Designing a nanobody against a bacterial HEAT repeat protein

A helical surface that mixes hydrocarbon with charge poses a problem for a binder, which must cover the nonpolar side chains without cutting charged groups off from water or a polar partner. The target here, a bacterial HEAT repeat domain-containing protein, offered such a site, with valine, isoleucine, alanine and tyrosine set among acidic residues and arginines. All structures and binding outcomes described here were computed, not measured.

Target sequence: MQGELKEMIADFMQKGFLENMIDMFKHDTSLYSITGDLLRDERVRVRIGVAALLEELQKERPLEARLALTSLLPLLRDNNPAVRGDAAYLIATVGGREGLESLKPLLNDPEPQVAEIVRDILDEE

Starting nanobody: QLQLVESGGGLVQAGGSMRLSCAASRNINLYAMGWHRQAPGKQRELVAKIYYDVTDYADSVKGRFTISRDNTKNTVYLQMNSLKVEDTAVYYCAAAPLNGKPKYWGQGTQVTVSS

This is the structural model for those sequences.
């Protein structure tokens, strides 16, 4: 039952129904807890959709968008460097100062591209 | 610092084809790569973007332009077919993390389409 909601949201993201997803998250902030799982989805369009969603919610509801931080933080230790890089970008987008602090260890990430992404983020701050 | 160098621009007749290349100074696997263009008197606009195997195109070029990448050569391509005079612009290669704002830009290559 609860997995059906997550899968429906992933399907909407793959189909590009961004405005629907924005409205759902504004109405039910408990949905922020699934963003980490969505960023691990094997479908690249789902991961792109999560990024677009969080960028818009950060503009409109920054205090609520911070709620995604808890579900994104574990992804900084994912075995897949693509997941770590994507998570770093999104944590920088919605996580405020706490998020930026959490990225600092990844300056030494074994994947050079992840370290570069984090370096660029922290230099812009 | 990641450096991007475009090549392949020039003069082409309307209806013709042209292929642009963007060489990156290092691995670009984790970046979203894109082509933007700026025509005289207009704002720079996204033309095409590729992230892993997902591509997106501006409506004005769909069906005519194809973006691709060869990660073993750290190179991104833009194949432009059925060119129109309104495609005349300076074309820029760009790199961004995920779906973010471009961080790295090339210097641009001129494409001129004559009737």

Residues are numbered sequentially along each chain, not by an antibody convention. The nanobody met the target through its binding loops, CDR1, CDR2 and CDR3. Each candidate carried one replacement and was compared with the working design, the best sequence up to that point.

1. L98V shortened the binder's Leu98, a CDR3 residue that lay against target Ala51, Asp86, Tyr89 and Leu90. Predicted binding was about the same, and leucine stayed. Valine still touched Asp86 and Tyr89 but no longer reached Ala51 or Leu90, which suggested that a smaller nonpolar group could do much the same job.

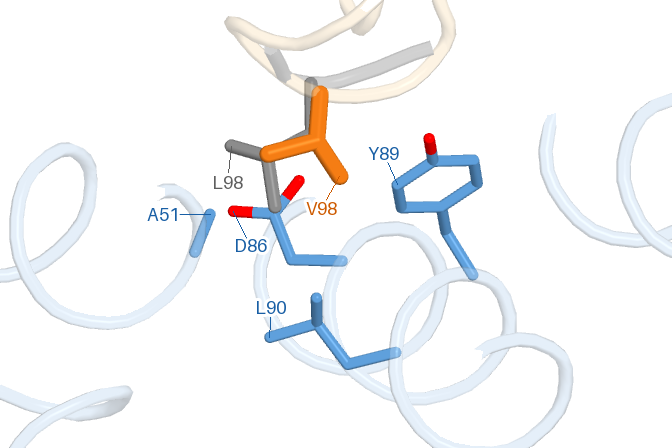
L98V beside target Ala51, Asp86, Tyr89 and Leu90, with the old side chain gray, the new one orange and target residues blue. The close-ups each come from a single predicted structure, whose polar contacts are dashed; the description keeps to bonds found in a majority of the models.

2. P97D put an acid in place of CDR3's Pro97, which rested on target Tyr89. The candidate came out behind in the prediction and was dropped. Aspartate still met Tyr89, but binder Asn27 lost its hold on target Gln113. A carboxylate was probably ill suited to this largely nonpolar patch.

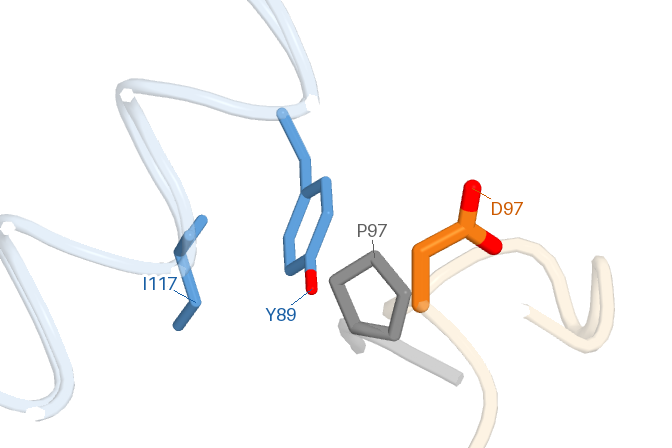
P97D with target Tyr89 and Ile117.

3. Y104F removed the hydroxyl through which CDR3's Tyr104 hydrogen-bonded to target Asp120. Predicted affinity hardly moved, so tyrosine remained. The phenylalanine ring lay against Asp120, and the hydrogen bond appeared dispensable, perhaps because water could serve the carboxylate equally well.

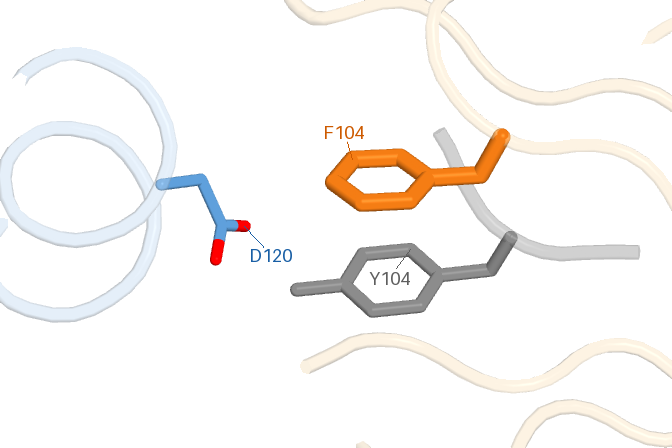
Y104F next to target Asp120.

4. R26E reversed the charge of CDR1's Arg26, which lay along target Glu116 and formed a salt bridge with it. The replacement was predicted to diminish binding and was not kept. Glutamate found no steady partner on the target. The likely cause was that attraction to an acidic helix had become repulsion.

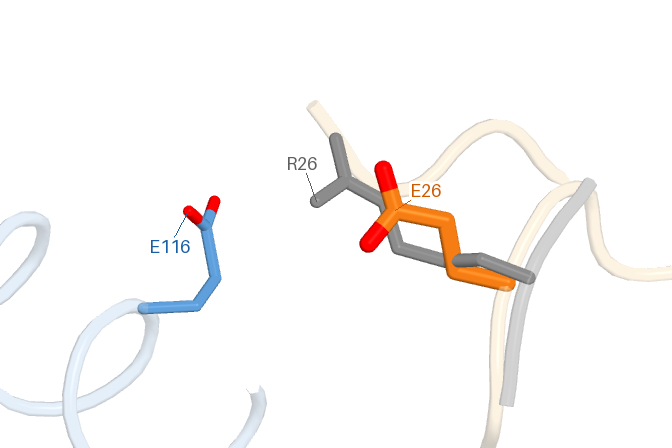
R26E near target Glu116.

5. Y31P placed proline in CDR1, where Tyr31 had leaned on target Ile117. By the model, this candidate was far less likely to bind, and it was discarded. It could not be placed reliably on the target, so contacts offered no explanation. Proline restricts the backbone and lacks an amide hydrogen, and it may have distorted the loop.

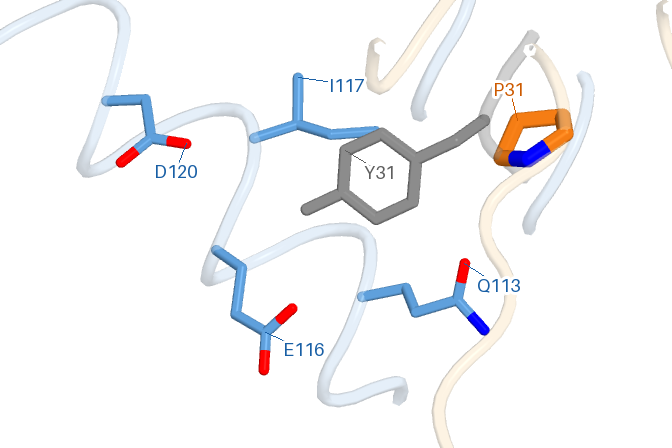
Y31P laid onto the earlier design's pose, with target Gln113, Glu116, Ile117 and Asp120.

6. Y52L exchanged the ring of CDR2's Tyr52, which touched target Val44, for a branched aliphatic chain. Predicted binding was stronger, and this candidate became the working design. Leucine kept the Val44 contact, while binder Leu30 now reached target Pro81 and binder Tyr51 settled against target Asp86. The smaller residue may have let the surrounding interface seat more closely.

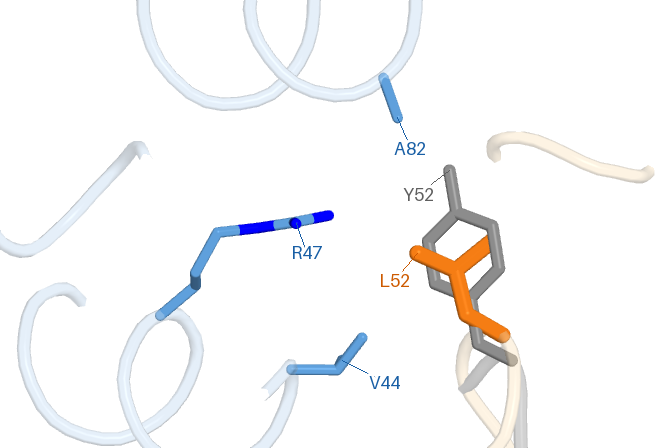
Y52L with target Val44, Arg47 and Ala82.

7. K103R changed the basic group of CDR3's Lys103, which touched target Asp120 and formed a salt bridge with Glu124. The two designs came out level in the prediction, and lysine was retained. Arginine made the same contacts, so either positive side chain seemed adequate beside these acids.

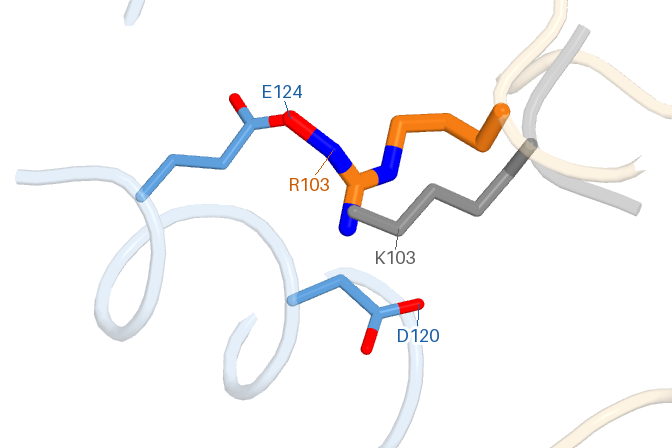
K103R alongside target Asp120 and Glu124.

8. L98K introduced a charge at the binder's Leu98, then in contact with target Ala51, Asp86 and Tyr89. Predicted affinity was lower, and the candidate was set aside. Lysine kept only Tyr89 and formed no salt bridge with Asp86. A nearby acid was apparently not enough to repay the cost of drawing a charged amine out of water into a partly nonpolar recess.

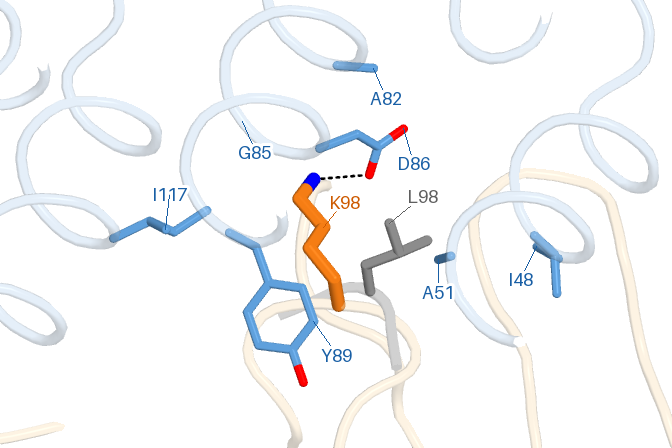
L98K among target residues including Ile48, Ala51, Asp86 and Tyr89.

9. Y51F took the hydroxyl from CDR2's Tyr51, which lay against target Val44, Ile48 and Asp86 and hydrogen-bonded to that aspartate. Predicted binding was much weaker, so tyrosine stayed. Phenylalanine still covered Val44 and Ile48 but lost Asp86 altogether. Unlike the hydroxyl of binder Tyr104, this one seemed essential, probably because a carboxylate sheltered within an interface needs a donor in place of water.

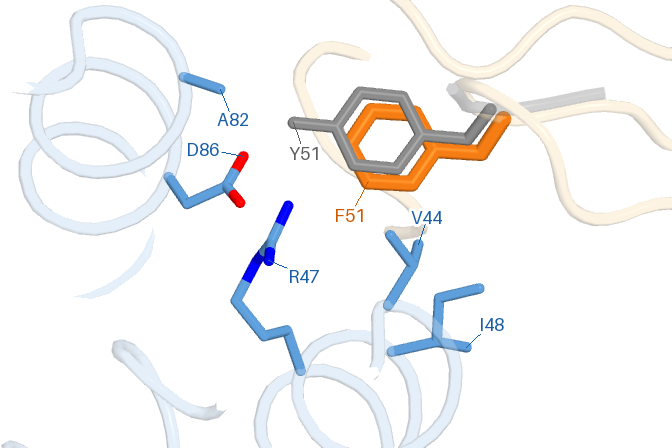
Y51F with target Val44, Arg47, Ile48, Ala82 and Asp86.

10. D53N neutralized CDR2's Asp53, which only grazed target Val44. The prediction was essentially unchanged, and the replacement was not adopted. Asparagine was just as marginal a contact, suggesting that charge mattered little at this edge of the interface.

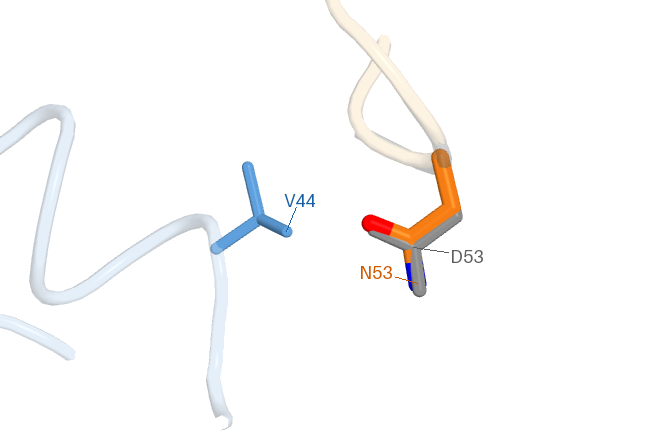
D53N near target Val44.

11. L30E put a carboxylate at CDR1's Leu30, which nestled against target Pro81, Ala82 and Gln113 and made a backbone hydrogen bond to Gln113. The candidate came out far behind in the prediction and was dropped. No dependable bound arrangement emerged. Burying a charge against proline and alanine was probably costly, and nearby target Glu111 may have added repulsion.

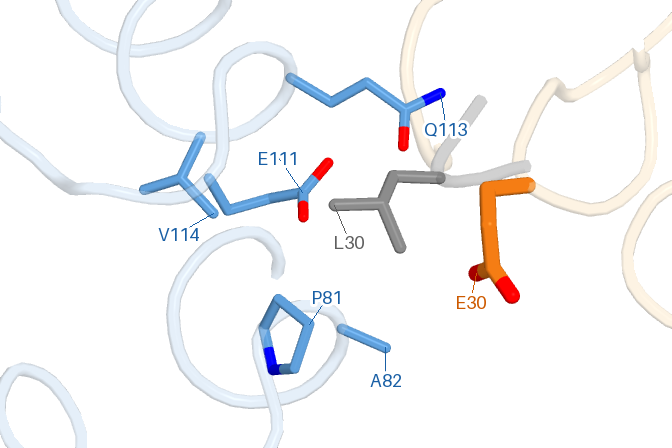
L30E with target Pro81, Ala82, Glu111, Gln113 and Val114.

12. L30N replaced the same binder leucine, on target Pro81, Ala82 and Gln113, with a neutral amide of similar size. Predicted affinity was far lower, and leucine again stayed. The model could not settle on a placement for this candidate either. Since an uncharged polar residue also fared badly, the loss of nonpolar surface was the likelier common cause.

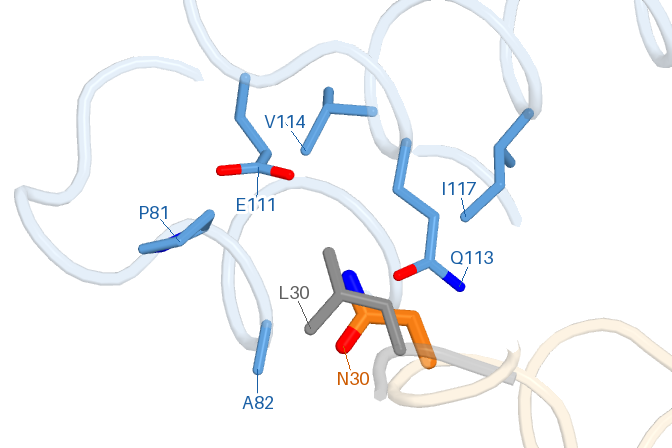
L30N among target residues including Pro81, Ala82, Gln113 and Ile117.

13. P97F installed an aromatic ring at the binder's Pro97, whose contact was target Tyr89. This replacement was predicted to boost binding, and it joined Y52L in the working design. Phenylalanine spanned target Tyr89, Ile117 and Ile121, while binder Arg26 gained a salt bridge to target Asp120 and binder Tyr31 moved its hydrogen bond from target Glu116 to Asp120. The ring probably helped by covering a hydrophobic patch that neither proline nor aspartate could fill.

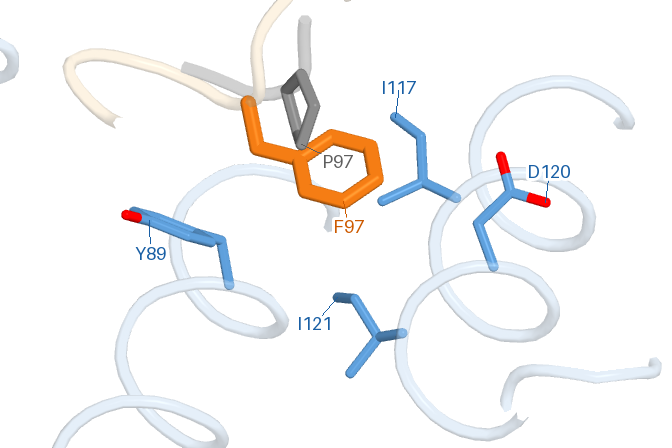
P97F with target Tyr89, Ile117, Asp120 and Ile121.

14. Y31M substituted a flexible thioether for the binder's Tyr31, which touched target Ile117 and hydrogen-bonded to Asp120. By the model, the candidate was about as likely to bind, and tyrosine remained. Methionine made no lasting target contact. Tyrosine's contacts thus seemed expendable, supporting the idea that proline had done its harm through the backbone.

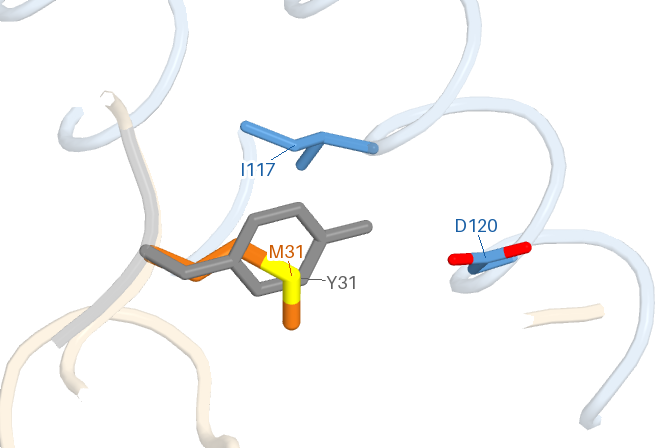
Y31M beside target Ile117 and Asp120.

15. N99S shortened CDR3's Asn99, which sat against target Ala52. Predicted binding held steady, and the working design was left alone. Serine kept that contact and added hydrogen bonds to the Ala52 backbone and to target Glu55. These may simply have replaced bonds to water, leaving little net gain.

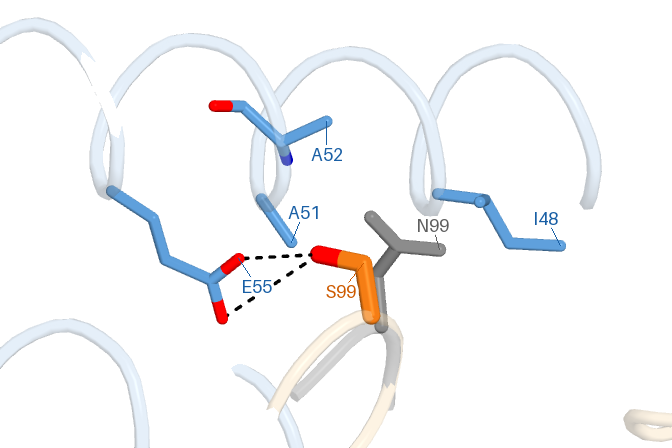
N99S with target Ile48, Ala51, Ala52 and Glu55.

16. L98I moved the side-chain branch of the binder's Leu98, which by then touched target Ile48, Ala51, Asp86, Tyr89 and Leu90. Predicted affinity was higher, and the replacement was carried forward. Isoleucine gave up Leu90, reached target Arg47 and kept the rest. Because the two residues are isomers, shape was the likely reason. Valine, tried in an earlier background, branches like isoleucine but may have been too short to gain the same benefit.

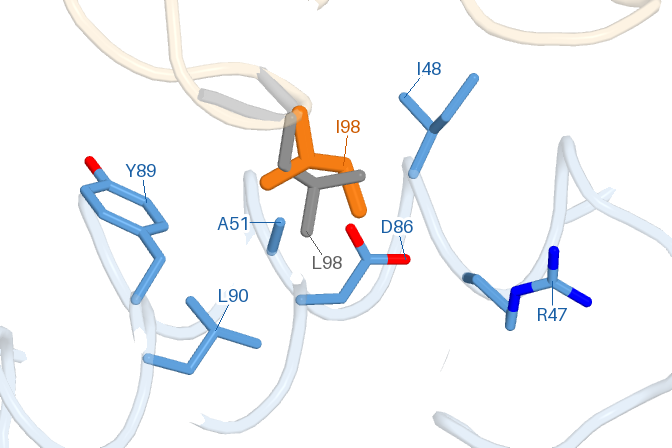
L98I amid target Arg47, Ile48, Ala51, Asp86, Tyr89 and Leu90.

17. N99S was tried again, now beside binder Ile98, with Asn99 touching target Ile48 and Ala52 and hydrogen-bonding to Glu55. The candidate came out about even in the prediction, so asparagine stayed. Serine bonded to Glu55 and the Ala52 backbone but did not reach Ile48. Either small polar residue seemed to serve.

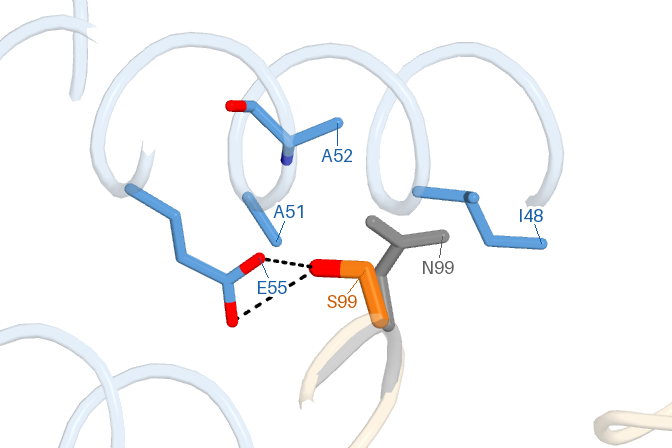
N99S in the Ile98 design, with target Ile48, Ala51, Ala52 and Glu55.

18. A96G removed the methyl group of CDR3's Ala96, which had no persistent contact with the target. The replacement was predicted to diminish binding sharply and was rejected. Glycine only brushed target Tyr89, the nanobody shifted, and binder Phe97 lost target Tyr89, Ile117 and Ile121. Alanine had probably held the loop in a shape that presented the neighboring ring, which the more flexible glycine could not maintain.

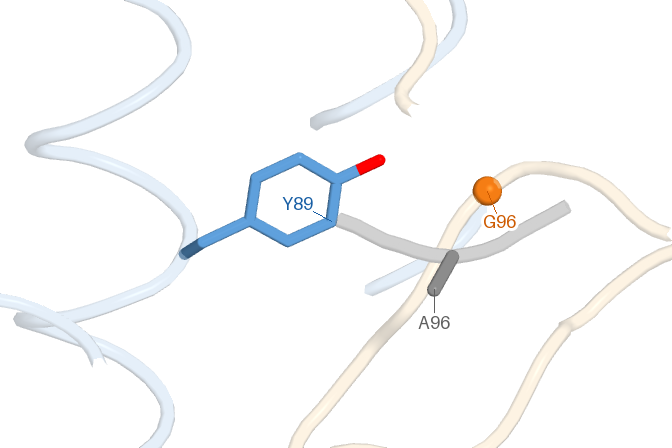
A96G near target Tyr89.

19. N29G removed the side chain of CDR1's Asn29, whose backbone hydrogen-bonded to target Gln113. Predicted affinity was little changed, and asparagine was kept. Glycine made the same bond, consistent with a position that worked through its main chain.

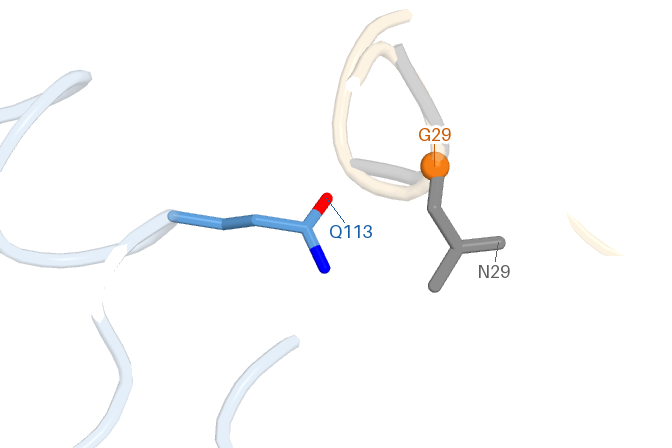
N29G beside target Gln113.

The best design overall was candidate 16, which combined Y52L, P97F and L98I. Its predicted binding was far stronger than that of the starting nanobody, and its interface was modelled with confidence.

Final nanobody: QLQLVESGGGLVQAGGSMRLSCAASRNINLYAMGWHRQAPGKQRELVAKIYLDVTDYADSVKGRFTISRDNTKNTVYLQMNSLKVEDTAVYYCAAAFINGKPKYWGQGTQVTVSS

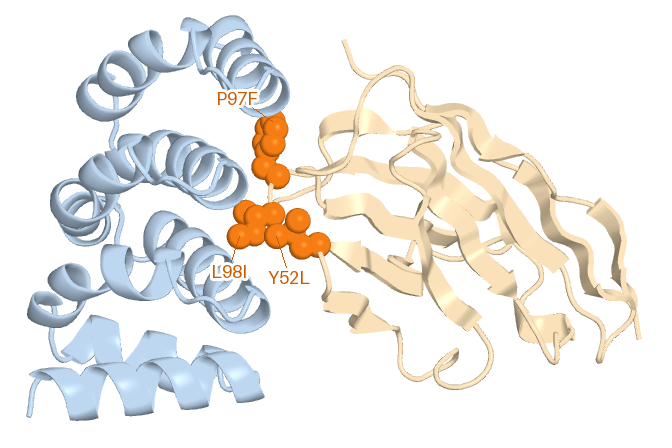
The final complex, with the target pale blue, the binder pale orange and the side chains changed by Y52L, P97F and L98I as orange spheres.

Taken together, the predictions favored well-fitted nonpolar side chains from all three loops around a specific hydrogen bond. In CDR1, that meant leucine at position 30 over target Pro81 and Ala82. In CDR2, it meant tyrosine at 51, with its ring on target Val44 and Ile48 and its hydroxyl on Asp86, and leucine in preference to tyrosine at 52. In CDR3, it meant phenylalanine at 97 across target Tyr89, Ile117 and Ile121, isoleucine at 98 among target Ile48, Ala51 and Tyr89, and alanine at 96, apparently as a support for the loop.

Along the target's acidic edge, the predictions favored arginine over glutamate at binder position 26 and accepted either lysine or arginine at 103. Binder positions 29, 53, 99 and 104 tolerated the replacements tried, and 31 tolerated methionine. The changes to avoid, by the model, were a polar residue at 30, an acid at 26 or 97, lysine at 98, loss of the hydroxyl at 51, and the backbone changes brought by proline at 31 or glycine at 96.